The target was a DUF1540 domain-containing protein from Terrisporobacter, possibly just one domain of it: MSEKKLYCQATNCAHNYDKCCHAGYIHIRGNSAVRTSETTCSTYFADSVGFFTSAIEVGGNTEPENIICEAYNCIYYNDSRCSADSVLINSHFSSCETFKCK

The starting binder was an antibody Fv, numbered sequentially along each chain: VH: QVHLVQSGAEVKEPGSSVTVSCKASGGSFSDYAISWVRQAPGQGLEWMGGILIALGATTSAQRFQGRVTFTADESTTTVYMDLSSLRSDDTAVYYCARIRQPEKPERSKKSGLTFDSWGQGTLVTVSS VL: EIVMTQSPATLSLSSGERATLSCRASRSVEDNLAWYQQKPGQAPRLLIYDASTRATGFSARFAGSGSGTEFTLTISSLQSEDSAIYYCQQSLGKKDLTFGQGTKVEIK

Predicted structure:
Amino acid sequence: MSEKKLYCQATNCAHNYDKCCHAGYIHIRGNSAVRTSETTCSTYFADSVGFFTSAIEVGGNTEPENIICEAYNCIYYNDSRCSADSVLINSHFSSCETFKCK
Amino acid sequence: QVHLVQSGAEVKEPGSSVTVSCKASGGSFSDYAISWVRQAPGQGLEWMGGILIALGATTSAQRFQGRVTFTADESTTTVYMDLSSLRSDDTAVYYCARIRQPEKPERSKKSGLTFDSWGQGTLVTVSS
Amino acid sequence: EIVMTQSPATLSLSSGERATLSCRASRSVEDNLAWYQQKPGQAPRLLIYDASTRATGFSARFAGSGSGTEFTLTISSLQSEDSAIYYCQQSLGKKDLTFGQGTKVEIK
């Protein structure tokens, strides 16, 4: 029930395996953001051909507690971290869909 | 704006190893991927491989299998290329280059690797 | 391995002329084609990516076209600073990133 999950729709990202992130930590930019479209995962790396995908199986799933977030206007923001139980990163601009303005 | 500054020229004996460094400045180092391309005197460009810094994930061209290693040091914002078992045909200028990324993710388009910032090059000479 | 073949090897033209450089892939690379300019003693510079998208810092005199296996770089009014070697490059194959052998452009 309280399963913590980071889900990412940017399937062309080198860190993406089966819609989960394997980067270890991700950085969400958007210190002035007041809506989802003004946030972005700066850890995103486009590698749709798969030059780097063989390394993905070494890391475990990145979880919401592994988010370093600049979007201080978000209700889930707490001291550069995310308090949400589940986080969704979209395929448009790798923006945080879970963002909700205070 | 990323700037890449490489270590100086090297003269090496056959059978030895070389390490070329590539210091990055500008932007966030952990978000980069750095590739390596070499150019023998009077010849064209040859891709060697690279490193995706966030996980330390690497790739290498098949012709360098077992001989090349890429590492990164976040504290100095420096990437290293180690090439072992040197032979005279490894004499070349070795370039580091940043792999280009769009400002925003692009949906469903295949994006190969292209190199939008280059170091100045490091001449490695392997004596015969 | 995808082989990239460039022609001509050398292109000698006068200032103001139109230069046309060709690049052919041994099999389809779709639009995954880049062009680089390299001047003597310098690192290459990314000129064109995605077959036709011009990189920042290059004038509209440079135009890329083509898809699949046949690609063209055109320099519409050749200037002295365009004297360089031009390389095409594909990266469609996994661990298969290859450059053409280059076309040298000279100003008479």

The site consisted mostly of loops. The target's F45, F51 and F52 formed an aromatic patch, with H15, A23, R29, S42 and F93 among the other contact points. The heavy chain did most of the touching, while light CDR-L3 met target G50 and F51.

Every structure and binding change here came from a prediction model's assessment of the interface, and none was measured. Each mutant was built on, and compared with, the best design so far, called the template.

## Mutant 1: heavy P105V

Heavy P105, in CDR-H3, lay against target Y44, F93 and S94, and we begin with its replacement by valine. Predicted affinity was essentially unchanged. Valine kept only F93, while heavy L55 picked up target H15. The proline's other contacts seemed dispensable, and the template stayed.

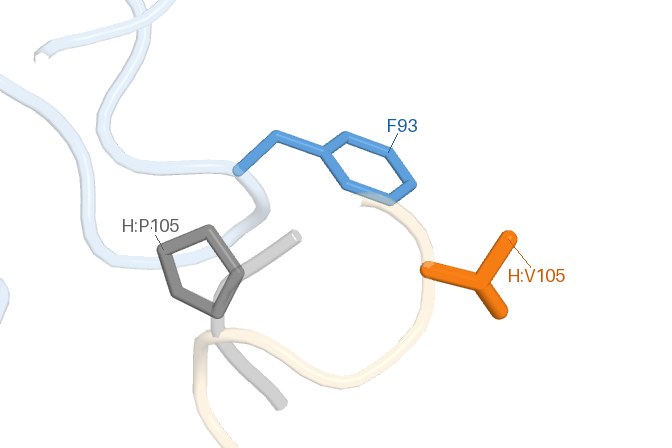
Heavy P105V beside target F93, with the old side chain in gray, the new one in orange and target residues in blue. Throughout, dashed lines are the polar contacts of just the one model drawn; the text counts only contacts that most of the models share.

## Mutant 2: heavy L55K, light L92G

Heavy L55, in CDR-H2, rested on target H22 and A23, and light L92 only grazed target V49. With lysine and glycine in their places, predicted binding held steady. Those contacts persisted, perhaps because lysine's long carbon stem could stand in for leucine. Neither substitution was kept.

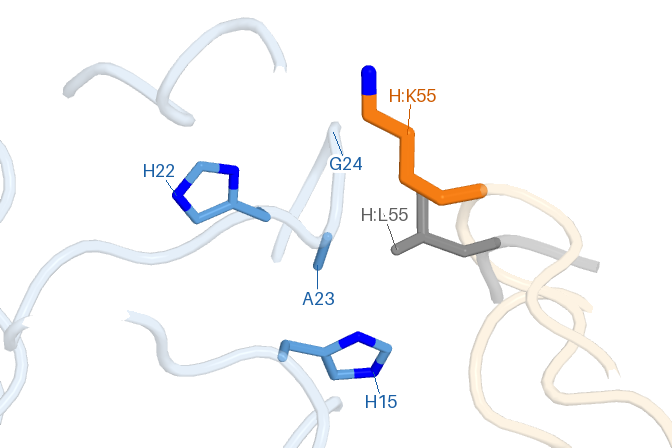
Heavy L55K with target H15, H22, A23 and G24.

## Mutant 3: heavy D31H, light G93L

Heavy D31, in CDR-H1, formed a salt bridge to target R29 and a hydrogen bond to S42. Light G93 skimmed target V49 and F51. Substituting histidine and leucine brought no real predicted gain or loss, and the template stood. Histidine gave up the salt bridge but bonded to the backbone of S42, while leucine remained peripheral. The charge pair was apparently not essential here.

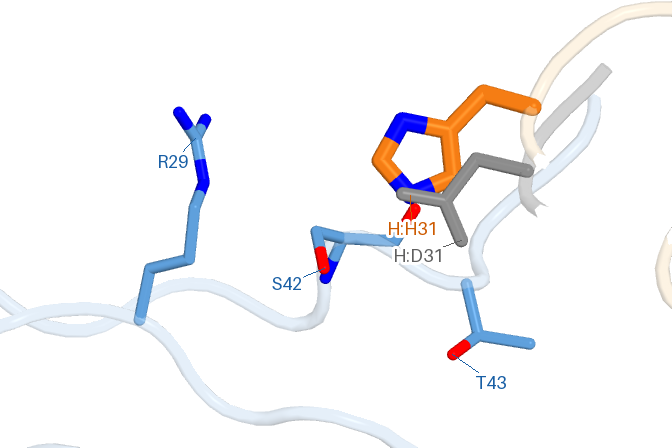
Heavy D31H with target R29, S42 and T43.

## Mutant 4: heavy A54V

Heavy A54 made only faint contact with target H15, A23 and T43. As valine, it left predicted affinity about level. The larger side chain settled against H15 and T43, so there seemed to be room, but filling it earned no place in the template.

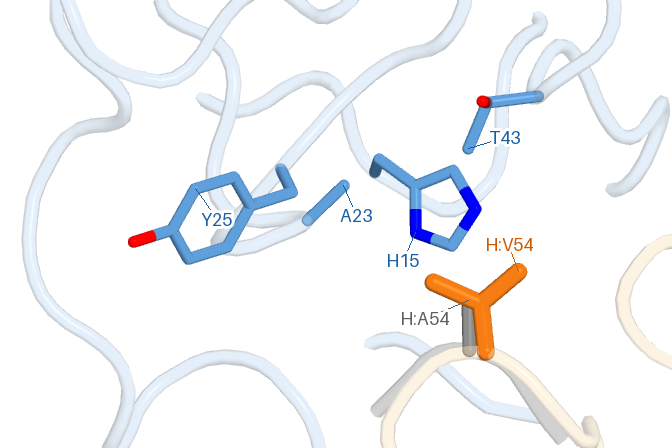
Heavy A54V among target H15, A23, Y25 and T43.

## Mutant 5: heavy L52G, heavy G112L

Heavy L52 nestled against target H15, F45 and F52, whereas heavy G112 had no consistent contact. This mutant exchanged their residue types. Predicted binding was far weaker, and no reliable pose emerged. Removing leucine probably left a gap against the aromatic rings, though new bulk in CDR-H3 could also have hurt.

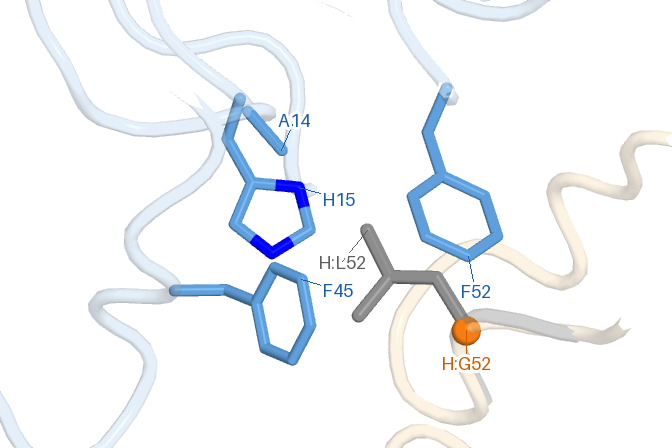
Heavy L52G laid onto the template's pose, near target A14, H15, F45 and F52.

## Mutant 6: heavy Q101L, heavy K104W

In CDR-H3, heavy Q101 touched target F45 and A46 and hydrogen-bonded to the A46 backbone, while heavy K104 leaned on target F93. Leucine and tryptophan took over, and predicted affinity fell. The pose was too uncertain to read. Leucine's side chain cannot hydrogen-bond, which offered one explanation, but tryptophan's bulk offered another.

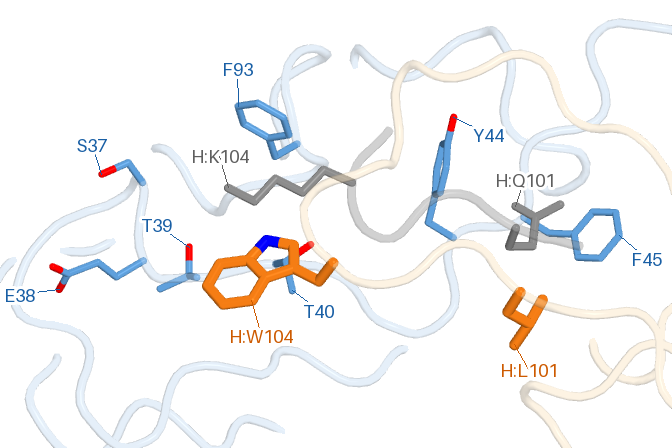
Heavy Q101L and K104W near target T40, Y44, F45 and F93.

## Mutant 7: heavy T59Y, heavy I99V

Heavy T59 hydrogen-bonded to the backbone of target F51 and touched F52. Heavy I99 sat against target F45 and F52. Enlarging the first to tyrosine and trimming the second to valine gave a predicted loss, with no dependable pose. Either might have spoiled a close fit around the phenylalanines.

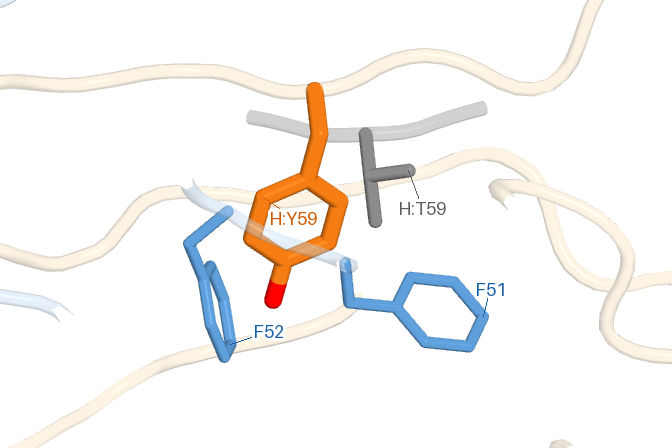
Heavy T59Y beside target F51 and F52.

## Mutant 8: heavy P105L

Heavy P105, still against target Y44, F93 and S94, now became leucine. Predicted binding hardly moved, and the template remained the starting design. Leucine made no lasting contact, again suggesting that the proline contributed little.

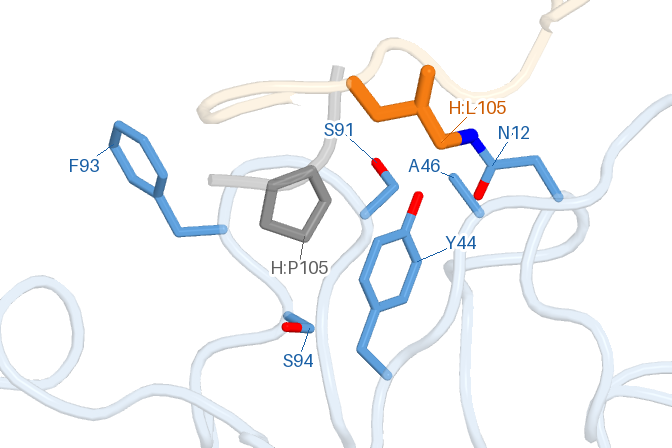
Heavy P105L near target Y44, F93 and S94.

## Mutant 9: heavy S30R, heavy D31E

Heavy S30 had no regular partner on the target, while its neighbor D31 held target R29 and S42. With arginine and glutamate there, predicted affinity rose, and this mutant became the template.

Glutamate preserved the aspartate's interactions. Arginine reached target Y25, lying against it and hydrogen-bonding both to it and to the backbone of A23 and Y25. Its length and multiple donors plausibly suited those exposed loop atoms, although the two substitutions were not tested apart.

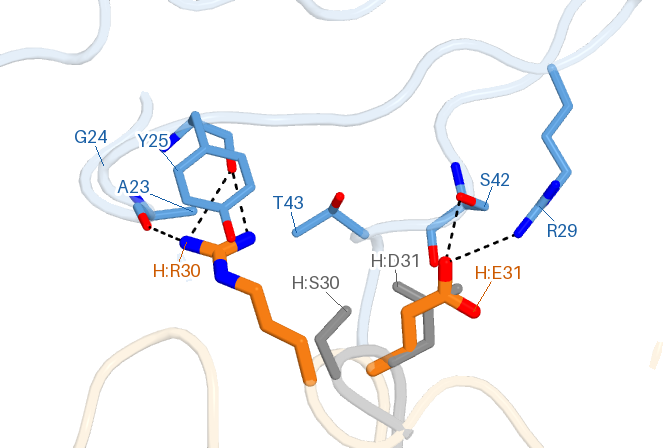
Heavy S30R and D31E with target A23, Y25, R29 and S42.

## Mutant 10: light G93E

Light G93, in CDR-L3 at the fringe of target V49 and F51, was changed to glutamate. Predicted binding was stronger, and the substitution was carried forward. Glutamate still only brushed those residues. Elsewhere, heavy T59 gained contact with target F51, and heavy E106 lost one with target H92. The contacts gave no clear explanation.

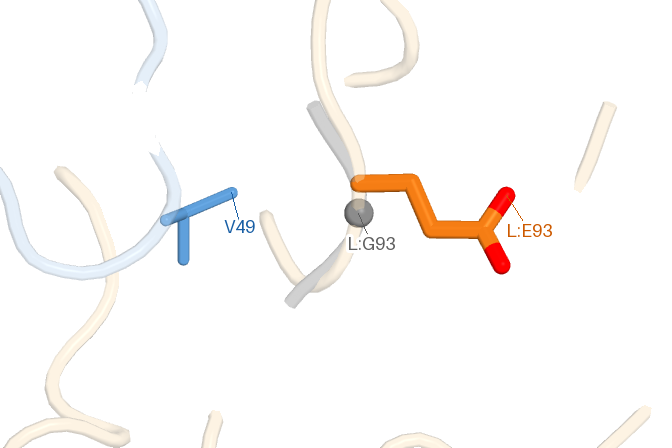
Light G93E beside target V49.

## Mutant 11: heavy L55Y

In this template, heavy L55 rested on target H22. Tyrosine in its place made predicted affinity lower, despite reaching A23 and I56 as well. Broader contact did not mean a better fit, and the large, rigid ring may have sat awkwardly.

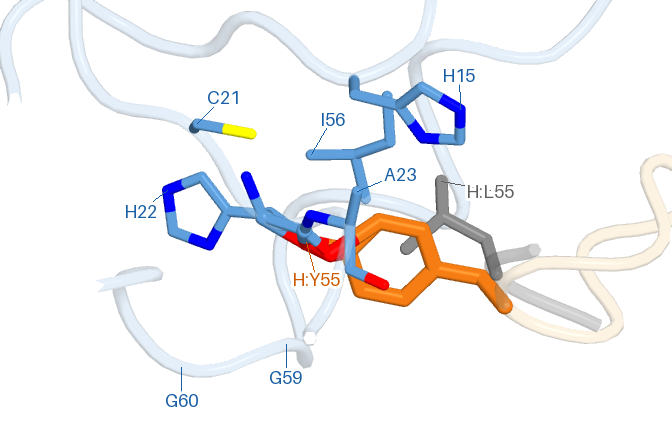
Heavy L55Y among target H15, H22, A23 and I56.

## Mutant 12: heavy R30N, heavy L52Y

Heavy R30 held target A23 and Y25, and heavy L52 met target H15, F45 and F52. They became asparagine and tyrosine. The result was a predicted loss.

Tyrosine kept the leucine's partners and added a hydrogen bond to H15. Asparagine, however, lost hold of the target, and heavy E31 let go of target R29 and S42. The detachment of these CDR-H1 residues was a likely cause, though either substitution could have prompted it.

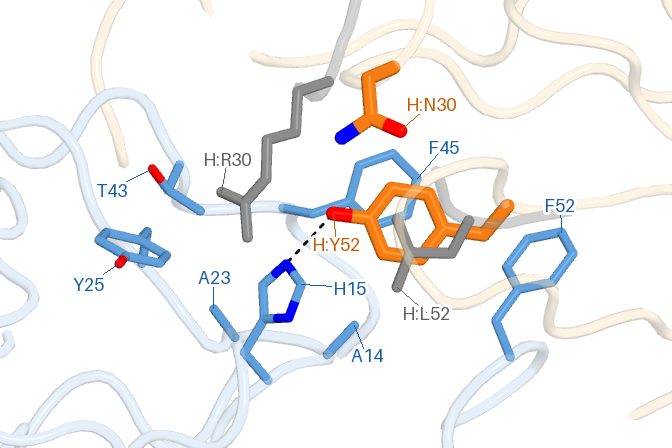
Heavy R30N and L52Y near target H15, A23, Y25, F45 and F52.

## Mutant 13: heavy Q101L, light N32W

Leucine again replaced heavy Q101, the partner of target F45 and A46. Light N32, which just skirted target V49, became tryptophan. Predicted affinity fell sharply, leaving no trustworthy pose. A second setback with Q101L pointed toward its backbone hydrogen bond, but both mutants also carried a new tryptophan.

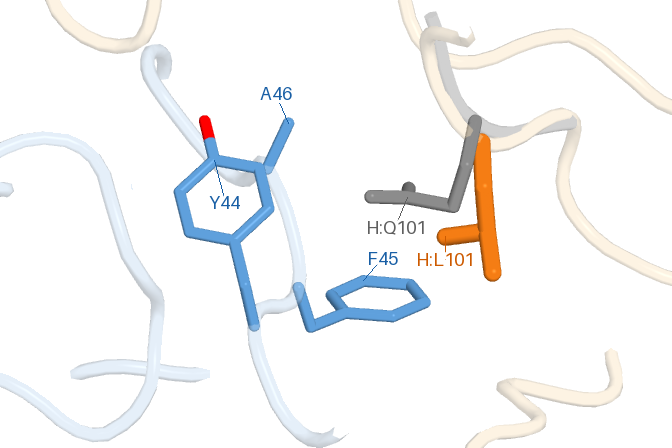
Heavy Q101L laid onto the template's pose, near target Y44, F45 and A46.

## Mutant 14: heavy L55I, heavy P105Y

Heavy L55 touched target H22, and heavy P105 touched target Y44 and F93. With isoleucine and tyrosine substituted, predicted affinity was higher, and both entered the template.

Isoleucine shifted onto target H15, A23 and I56, while tyrosine lay on F93. The unchanged heavy R107 now hydrogen-bonded to target N12, T40 and the backbone of C41. Tyrosine may have repositioned CDR-H3 in a way valine and leucine had not, but isoleucine's new fit could also have contributed.

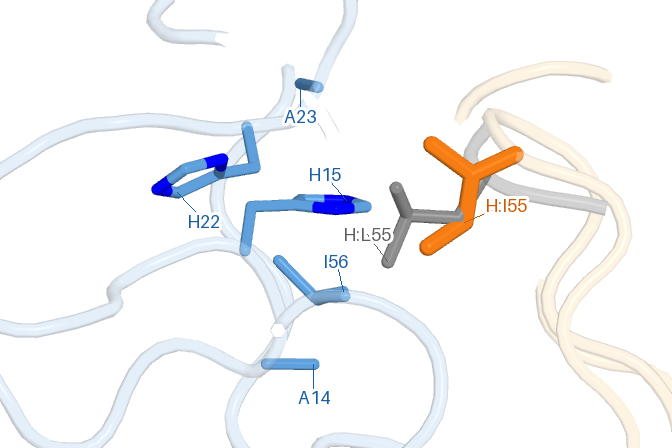
Heavy L55I among target H15, H22, A23 and I56.

## Mutant 15: heavy I51L, heavy L113E

Heavy I51 scarcely met target F52, whereas heavy L113 pressed against target F51. After their change to leucine and glutamate, predicted binding was much weaker. Leucine stayed marginal, glutamate lay against target V49 and F51, and heavy R30 lost its hydrogen bonds. Placing a charge against that nonpolar surface was probably costly, although I51L was not tested alone.

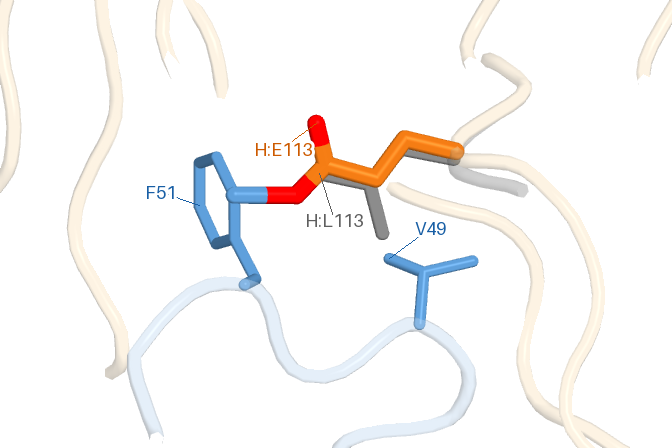
Heavy L113E beside target V49 and F51, with the template laid onto the new pose.

## Mutant 16: heavy R30G, heavy Y105P

Heavy R30, bonded to target A23 and Y25, became glycine, and heavy Y105, on target F93, reverted to proline. A large predicted loss followed. Glycine had no stable contact, proline touched only target Y44, and heavy R107 lost its bonds to N12, T40 and C41. Two polar anchors seemed to have gone at once.

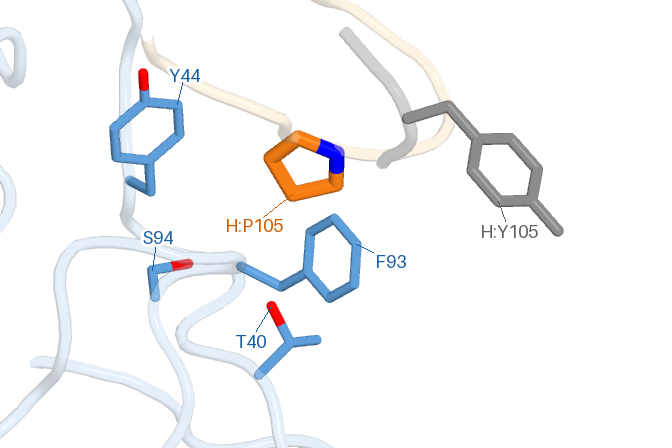
Heavy Y105P near target T40, Y44, F93 and S94, with the template laid onto the new pose.

## Mutant 17: heavy Y105P, light E93G

Heavy Y105 on target F93 again reverted to proline, this time as light E93, at the edge of target V49 and F51, returned to glycine. Predicted affinity was lower. Proline met target Y44, heavy R107 released T40 and C41, and heavy T59 lost its side-on contact with F51. Both reversions to proline thus cost R107 bonds, consistent with tyrosine supporting the loop. The milder drop here also hinted at the value of heavy R30.

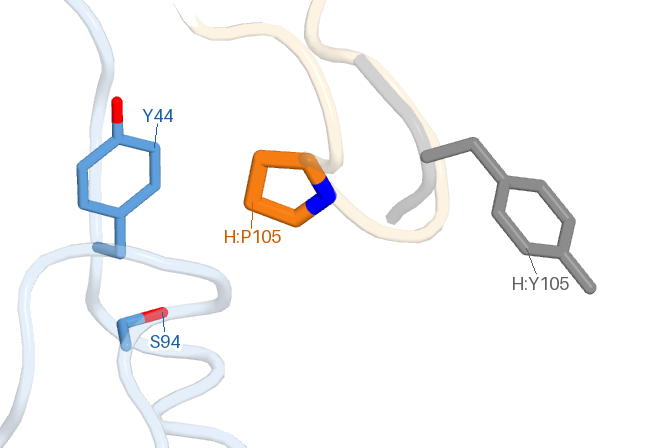
Heavy Y105P near target Y44 and S94, with the template laid onto the new pose.

## The final design

The best design was mutant 14, carrying heavy S30R, D31E, L55I and P105Y and light G93E: VH: QVHLVQSGAEVKEPGSSVTVSCKASGGSFREYAISWVRQAPGQGLEWMGGILIAIGATTSAQRFQGRVTFTADESTTTVYMDLSSLRSDDTAVYYCARIRQPEKYERSKKSGLTFDSWGQGTLVTVSS VL: EIVMTQSPATLSLSSGERATLSCRASRSVEDNLAWYQQKPGQAPRLLIYDASTRATGFSARFAGSGSGTEFTLTISSLQSEDSAIYYCQQSLEKKDLTFGQGTKVEIK

Its predicted binding was far stronger than that of the starting antibody, and its interface was modelled with confidence.

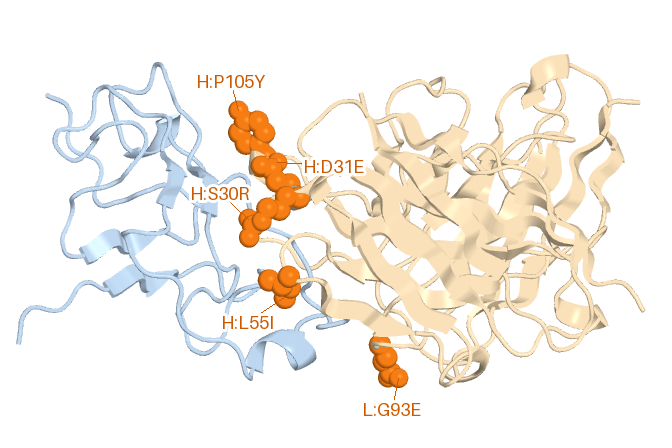
The final complex, with the target in pale blue, the binder in pale orange and the substituted side chains as orange spheres.

What did this target want? The predictions favored a close, largely nonpolar fit around its F45, F51 and F52, supplied by heavy A33, W47, L52, I99 and L113 and light L97. Heavy T59 and Q101 added hydrogen bonds to the target's backbone.

Around that core, they favored long polar side chains: heavy R30 reaching target A23 and Y25, heavy E31 meeting R29 and S42, and heavy R107 reaching T40 and C41. Compact isoleucine at heavy 55 was favored together with tyrosine at heavy 105, as was glutamate at light 93, for unclear reasons.

They disfavored tyrosine at heavy 55. On the evidence of paired substitutions, the other things to avoid were shortening heavy R30, hollowing out or resizing the core, removing the polar group of heavy Q101, and putting a charge against target F51.